# Recognition of an LprI domain by a helical minibinder

A tyrosine stood at the centre of the site, projecting from a target helix toward two helices of the binder. The target was a lysozyme inhibitor LprI N-terminal domain-containing protein from Bradyrhizobium, and its partner was a 72-residue minibinder.

Target sequence: MKWMLVVLVGGISPVNTDLVFDKFSDCLSAEEQMRQHYADAFDAWDRTAAARIDRRSDYKKARDIEAKRLLSNVGTCVPHGGGDSLPVTAPQQQPSAPASQQPAATPSPQPTPRP

Starting binder sequence: DMYDYKYYTKDEKEFMREMEKLVYKYVLKSSLEDIEEYISLRVQFAIAKDEGDDKKAKRIMKRIKRLVDRLQ

The binder's first helix reached the target's strands, while its second lay along the target's helices. Each step mutated the working design, the best variant up to that point. All structures and binding effects were computed rather than measured, and may be mistaken.

## Step 1: Phenylalanine in place of Tyr5, lysine in place of Glu20

The binder's Tyr5 hydrogen-bonded to target Arg69, while Glu20 touched target Val9 and Leu70 and hydrogen-bonded to Asn73. Together the mutations were predicted to be very harmful. No reliable complex emerged, so neither could be singled out.

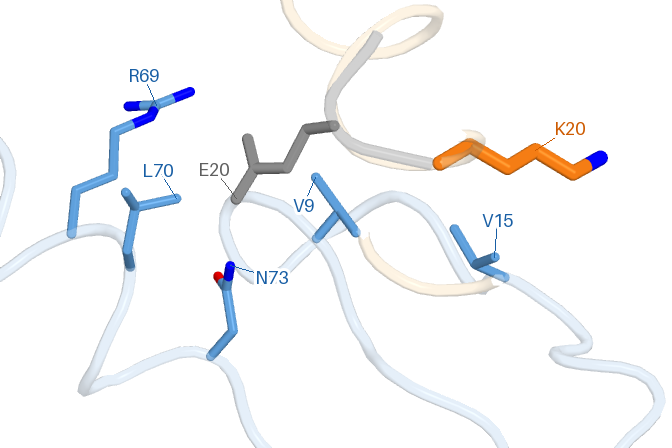
Lysine (orange) in place of Glu20 (gray), overlaid on the earlier pose, with target residues including Val9, Leu70 and Asn73 in blue. Dashes in these pictures mark polar contacts in a single prediction; a bond that most other predictions lack is treated as absent in the text.

## Step 2: Lysine in place of Asp50

Asp50, on the binder's second helix, had no lasting contact with the target. Predicted binding was essentially unchanged. Lysine found no partner either, which probably explained why the charge reversal mattered so little, and aspartate was kept.

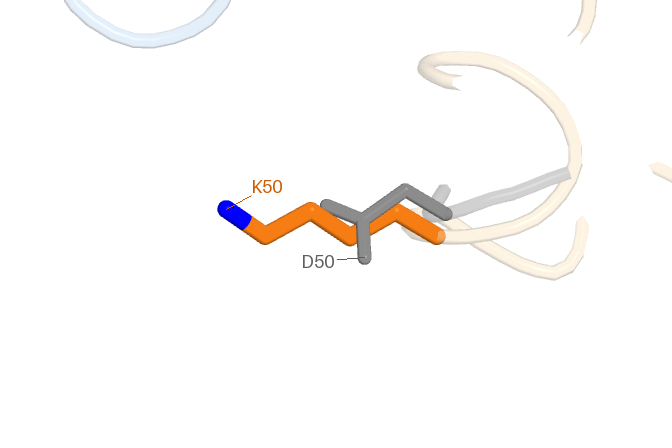
Lysine in place of Asp50, with no target residue near enough to draw.

## Step 3: Lysine in place of Arg42

The binder's Arg42 formed a salt bridge with target Glu66 and leaned on Leu70, close to the like charge of Arg69. The mutation was predicted to be harmless but offered no gain, so arginine stayed. Lysine lost Leu70 and preserved the salt bridge, suggesting that either cation could serve.

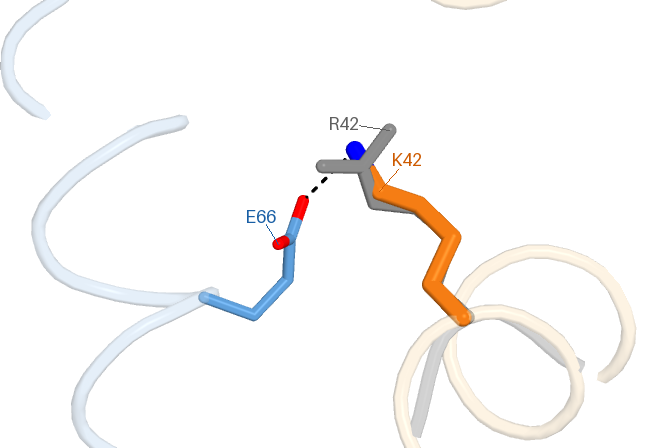
Lysine in place of Arg42, beside target Glu66.

## Step 4: Tyrosine in place of Glu36

Glu36 of the binder's second helix rested against target Ala44 and Trp45. Predicted affinity rose, and tyrosine entered the working design. It kept both contacts and added a hydrogen bond to target Thr48. An aromatic ring probably suited this largely nonpolar patch better than a carboxylate, which is costly to strip of water.

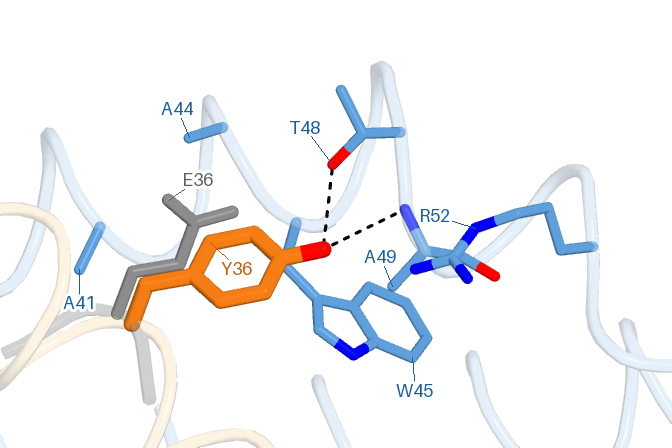
Tyrosine in place of Glu36, near target Ala44, Trp45 and Thr48.

## Step 5: Glutamate in place of Ile47

Farther along that helix, Ile47 touched target Asp58, Tyr59 and Ala62. Glutamate was predicted to impair binding. Of these partners it retained only Tyr59, and the likely costs were lost nonpolar packing and a negative charge near Asp58.

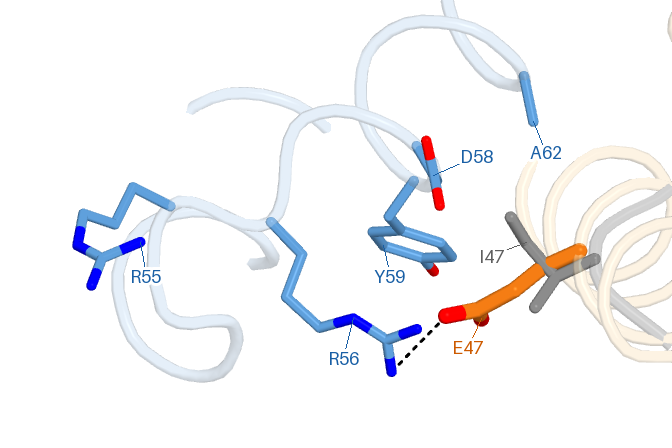
Glutamate in place of Ile47, near target Asp58, Tyr59 and Ala62.

## Step 6: Tyrosine in place of Val27

Late in the binder's first helix, Val27 lay against target Met34, His37 and the central Tyr38, its backbone hydrogen-bonded to His37. Predicted binding was improved, and the mutation was carried forward.

The new tyrosine touched target Leu19 and Met34 and hydrogen-bonded to His37. The binder's backbone at positions 25, 27 and 28 gained hydrogen bonds to target Asp18, while its Leu28 left target Ala30, Gln33 and Met34. The benefit may have come from this local resettling as much as from the ring.

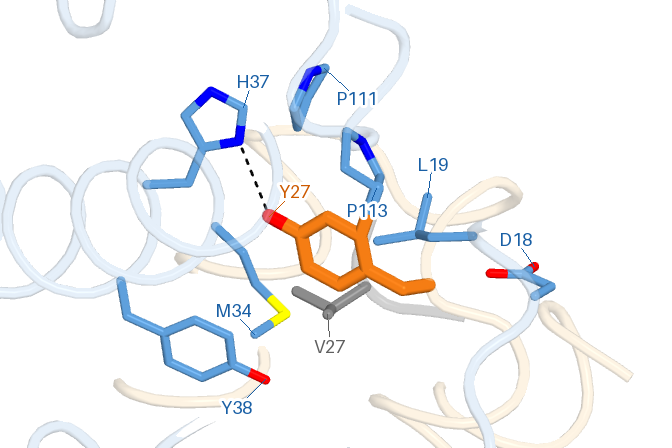
Tyrosine in place of Val27, among target Asp18, Leu19, Met34 and His37.

## Step 7: Tyrosines in place of Ile39 and Arg42

The binder's Ile39 nestled among target Tyr38, Ala41, Phe42 and Trp45, and its Arg42 paired with target Glu66. Predicted affinity fell sharply, and the binder could not be placed with confidence. Crowding at position 39 and loss of the salt bridge were both plausible causes, which this step could not separate.

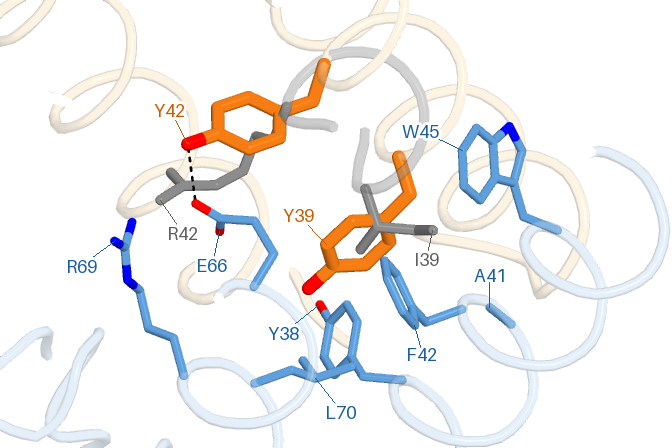
Tyrosines in place of Ile39 and Arg42, with target Tyr38, Phe42, Trp45 and Glu66.

## Step 8: Valine in place of Glu20

The binder's Glu20 spanned target Val9 and Leu70 and hydrogen-bonded to Asn73. Predicted binding was greatly reduced. Valine reached only Val9, and the binder's Lys25 and Tyr27 lost their hydrogen bonds to the target. Glutamate's length and polar tip apparently helped to seat the first helix.

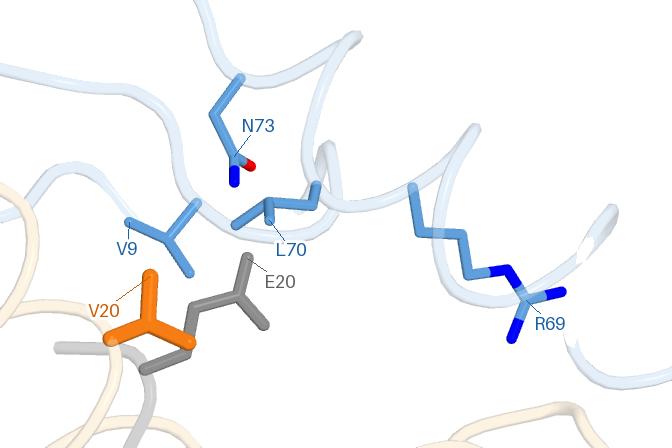
Valine in place of Glu20, near target Val9, Leu70 and Asn73.

## Step 9: Methionine in place of Val23, isoleucine in place of Val43

In the binder, Val23 only grazed target Tyr38, whereas Val43 met target Trp45, Ala62, Arg63 and Glu66. The pair was predicted to be helpful, and both joined the working design.

Methionine remained marginal, isoleucine exchanged Ala62 for target Phe42, and the binder's Tyr27 gained contact with target Tyr38. Isoleucine's extra carbon may have filled space beside the aromatic rings, although this step alone could not assign the credit.

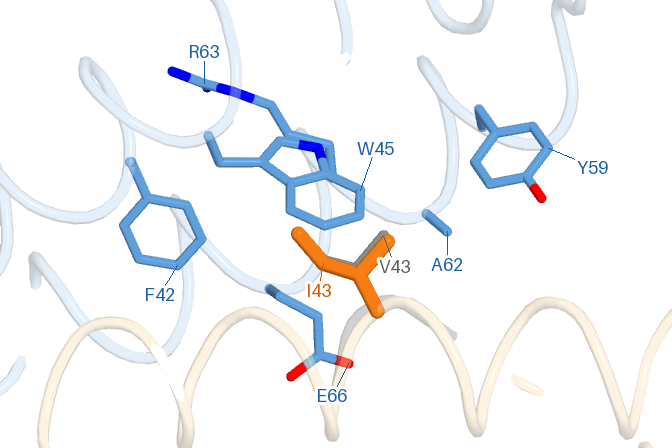
Isoleucine in place of Val43, among target Phe42, Trp45, Arg63 and Glu66.

## Step 10: Leucine in place of Tyr27

The binder's Tyr27 now touched target Leu19, Met34 and Tyr38, with hydrogen bonds to Asp18 and His37. Leucine was predicted to be harmful. It settled on Met34, His37 and Tyr38 as the original valine had, and the binder's Leu28 returned to target Ala30, Gln33 and Met34. This retreat from the Asp18 loop may have undone the earlier gain.

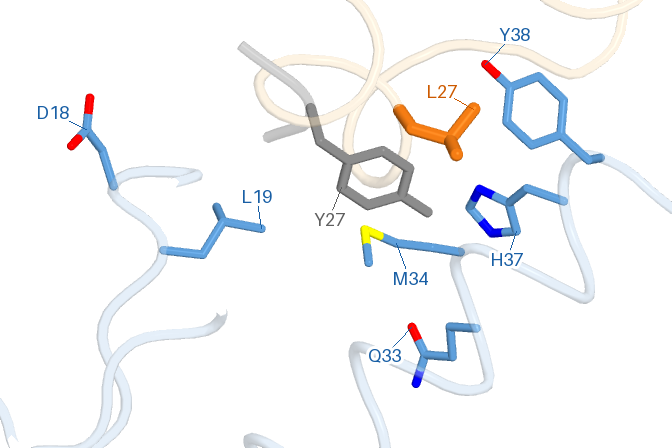
Leucine in place of Tyr27, with target Asp18, Met34, His37 and Tyr38.

## Step 11: Serine in place of Ile35

From the binder's second helix, Ile35 pressed on target Tyr38. With serine, predicted affinity fell. The smaller residue touched target His37 and Tyr38 and hydrogen-bonded to His37, but the binder's Tyr27 lost its own bond to that histidine. An exchange of hydrogen bonds probably could not repay the loss of nonpolar bulk.

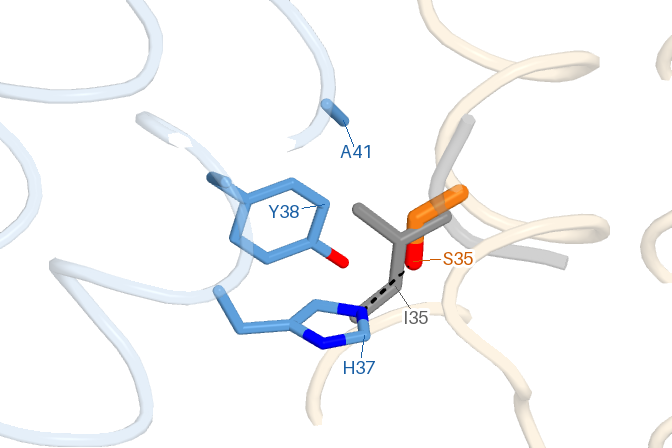
Serine in place of Ile35, beside target His37, Tyr38 and Ala41.

## Step 12: Valine in place of Tyr27, phenylalanine in place of Tyr38

The binder's Tyr27 bridged the target's Asp18 loop and His37 helix, and the binder's own Tyr38 touched target Tyr38 and Leu70. Predicted binding was about the same, and both tyrosines stayed.

Valine contacted target Thr17, Leu19 and Met34, while phenylalanine kept only Leu70. Neither hydroxyl appeared essential, though opposing effects could have cancelled.

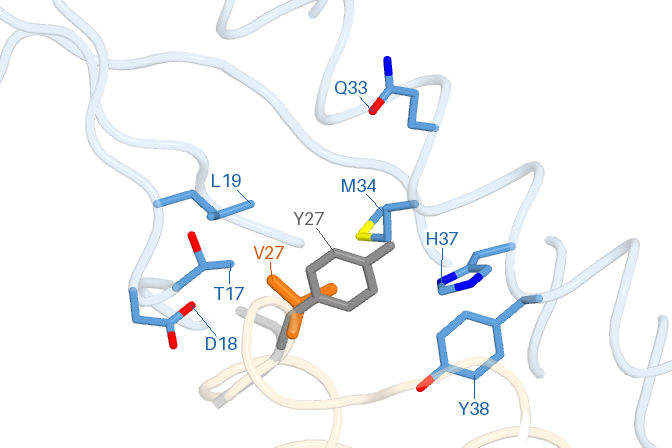
Valine in place of Tyr27, near target Thr17, Leu19 and Met34.

## Step 13: Isoleucine in place of Tyr27

The ring of binder Tyr27 lay among target Leu19, Met34 and Tyr38. The mutation was predicted to impair binding severely. Like leucine, isoleucine sat on target Met34, His37 and Tyr38, and the neighbouring backbone released Asp18. A similar retreat was the likely cause, but the contacts did not explain the larger penalty.

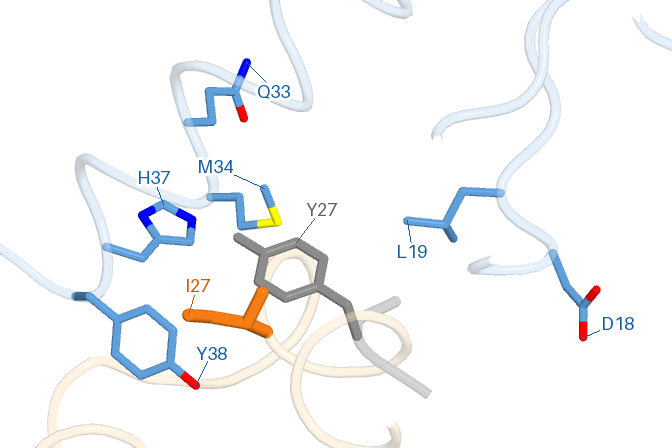
Isoleucine in place of Tyr27, with target Asp18, Met34, His37 and Tyr38.

## Step 14: Glutamine in place of Tyr24

The binder's Tyr24 was surrounded by target Val7, Val9, Met34, Tyr38 and Asn73, and hydrogen-bonded to Asn73 and the backbone of Leu70. Predicted affinity fell steeply. Glutamine merely brushed Val9, and the binder shifted on the target. A flexible amide seemingly could not replace a ring that both filled the pocket and positioned a hydroxyl.

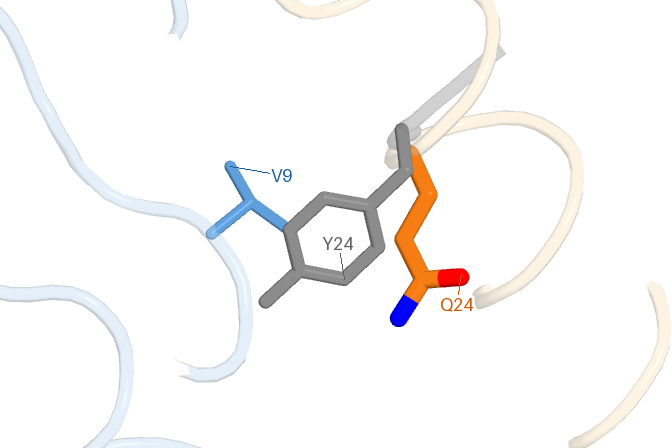
Glutamine in place of Tyr24, with target Val9.

## Step 15: Lysines in place of Glu20 and Glu51

The binder's Glu20 hydrogen-bonded to target Asn73, and its Glu51 formed a salt bridge with target Arg56. Reversing both charges was predicted to be highly harmful, and left no dependable model of the complex. Step 8 made the loss of Glu20 a likely contributor, but lysine was never tested alone at either position.

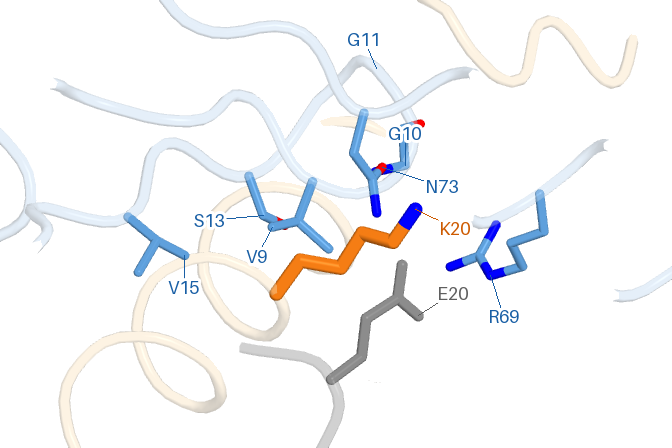
Lysine in place of Glu20, overlaid on the earlier pose near target Val9, Arg69 and Asn73.

## Step 16: Leucine in place of Tyr27, valine in place of Ile43

The binder's Tyr27 reached target Asp18 and Leu19, while its Ile43 met target Phe42, Trp45, Arg63 and Glu66. Predicted binding was strongly reduced. Leucine sat as in step 10, and valine lost both aromatic partners while regaining target Ala62. The penalty exceeded that of leucine alone, suggesting that Ile43 contributed through its fuller packing.

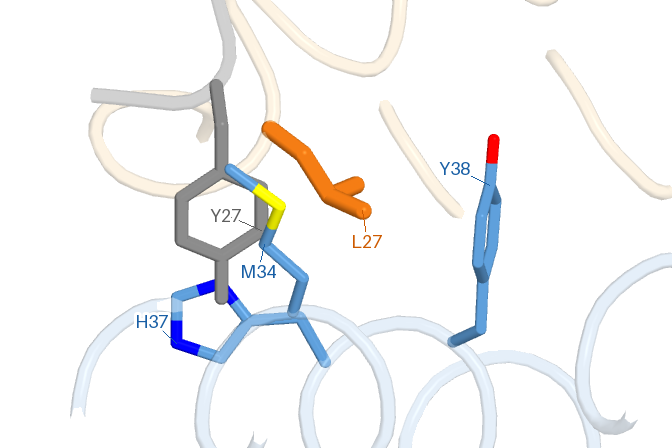
Leucine in place of Tyr27, beside target Met34, His37 and Tyr38.

## Step 17: Valine in place of Tyr27

This single mutation removed the binder ring that touched target Leu19, Met34 and Tyr38. It was predicted to be harmless, and the working design kept tyrosine. Valine touched only Met34. The backbone bonds to target Asp18 disappeared, but the binder's Lys25 gained a salt bridge to Asp18 and a hydrogen bond to the backbone of target Asn16, perhaps in compensation.

Tyrosine had outranked valine before positions 23 and 43 changed, so its advantage seemed to depend on context.

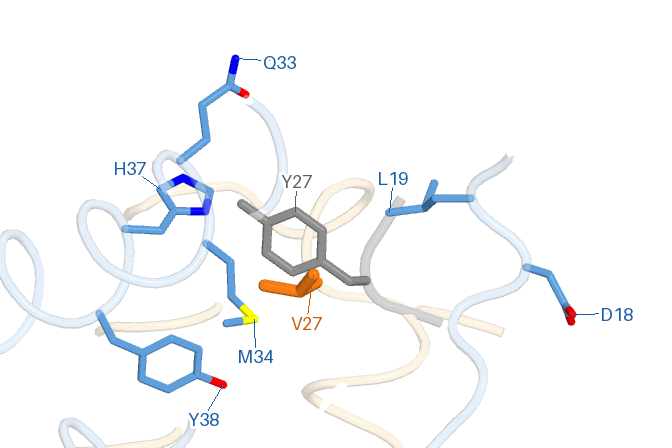
Valine in place of Tyr27, with target Asp18, Leu19 and Met34.

## The resulting design

The best design carried methionine in place of Val23, tyrosines in place of Val27 and Glu36, and isoleucine in place of Val43. Its predicted binding was greatly improved over the start, and its interface was modelled with confidence.

Final binder sequence: DMYDYKYYTKDEKEFMREMEKLMYKYYLKSSLEDIYEYISLRIQFAIAKDEGDDKKAKRIMKRIKRLVDRLQ

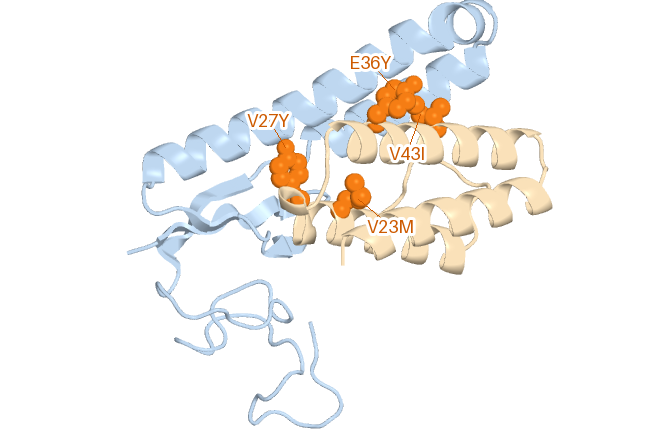
The whole final complex, with the target in pale blue, the binder in pale orange and the side chains that differ from the start as orange spheres.

## What the target favored

On the binder's first helix, the predictions favored tyrosine at 24, filling the pocket between target Val9, Met34 and Tyr38, and glutamate at 20, both hydrogen-bonded to target Asn73. Position 27 did best with tyrosine or, in the final background, valine, apparently when that end of the helix stayed engaged with the target's Asp18 loop.

On the second helix they favored a nonpolar face: isoleucines at 35, 39, 43 and 47 against target Tyr38, Phe42, Trp45 and Tyr59, with tyrosine at 36 beside Trp45. Support for 39 and 43 came only from paired mutations. Either arginine or lysine at 42 served target Glu66, and position 50 tolerated either charge.

The predictions argued against serine or glutamate in place of the isoleucines at 35 and 47 respectively, paired tyrosines at 39 and 42, leucine or isoleucine at 27, and giving up the binder's Glu20 or Tyr24.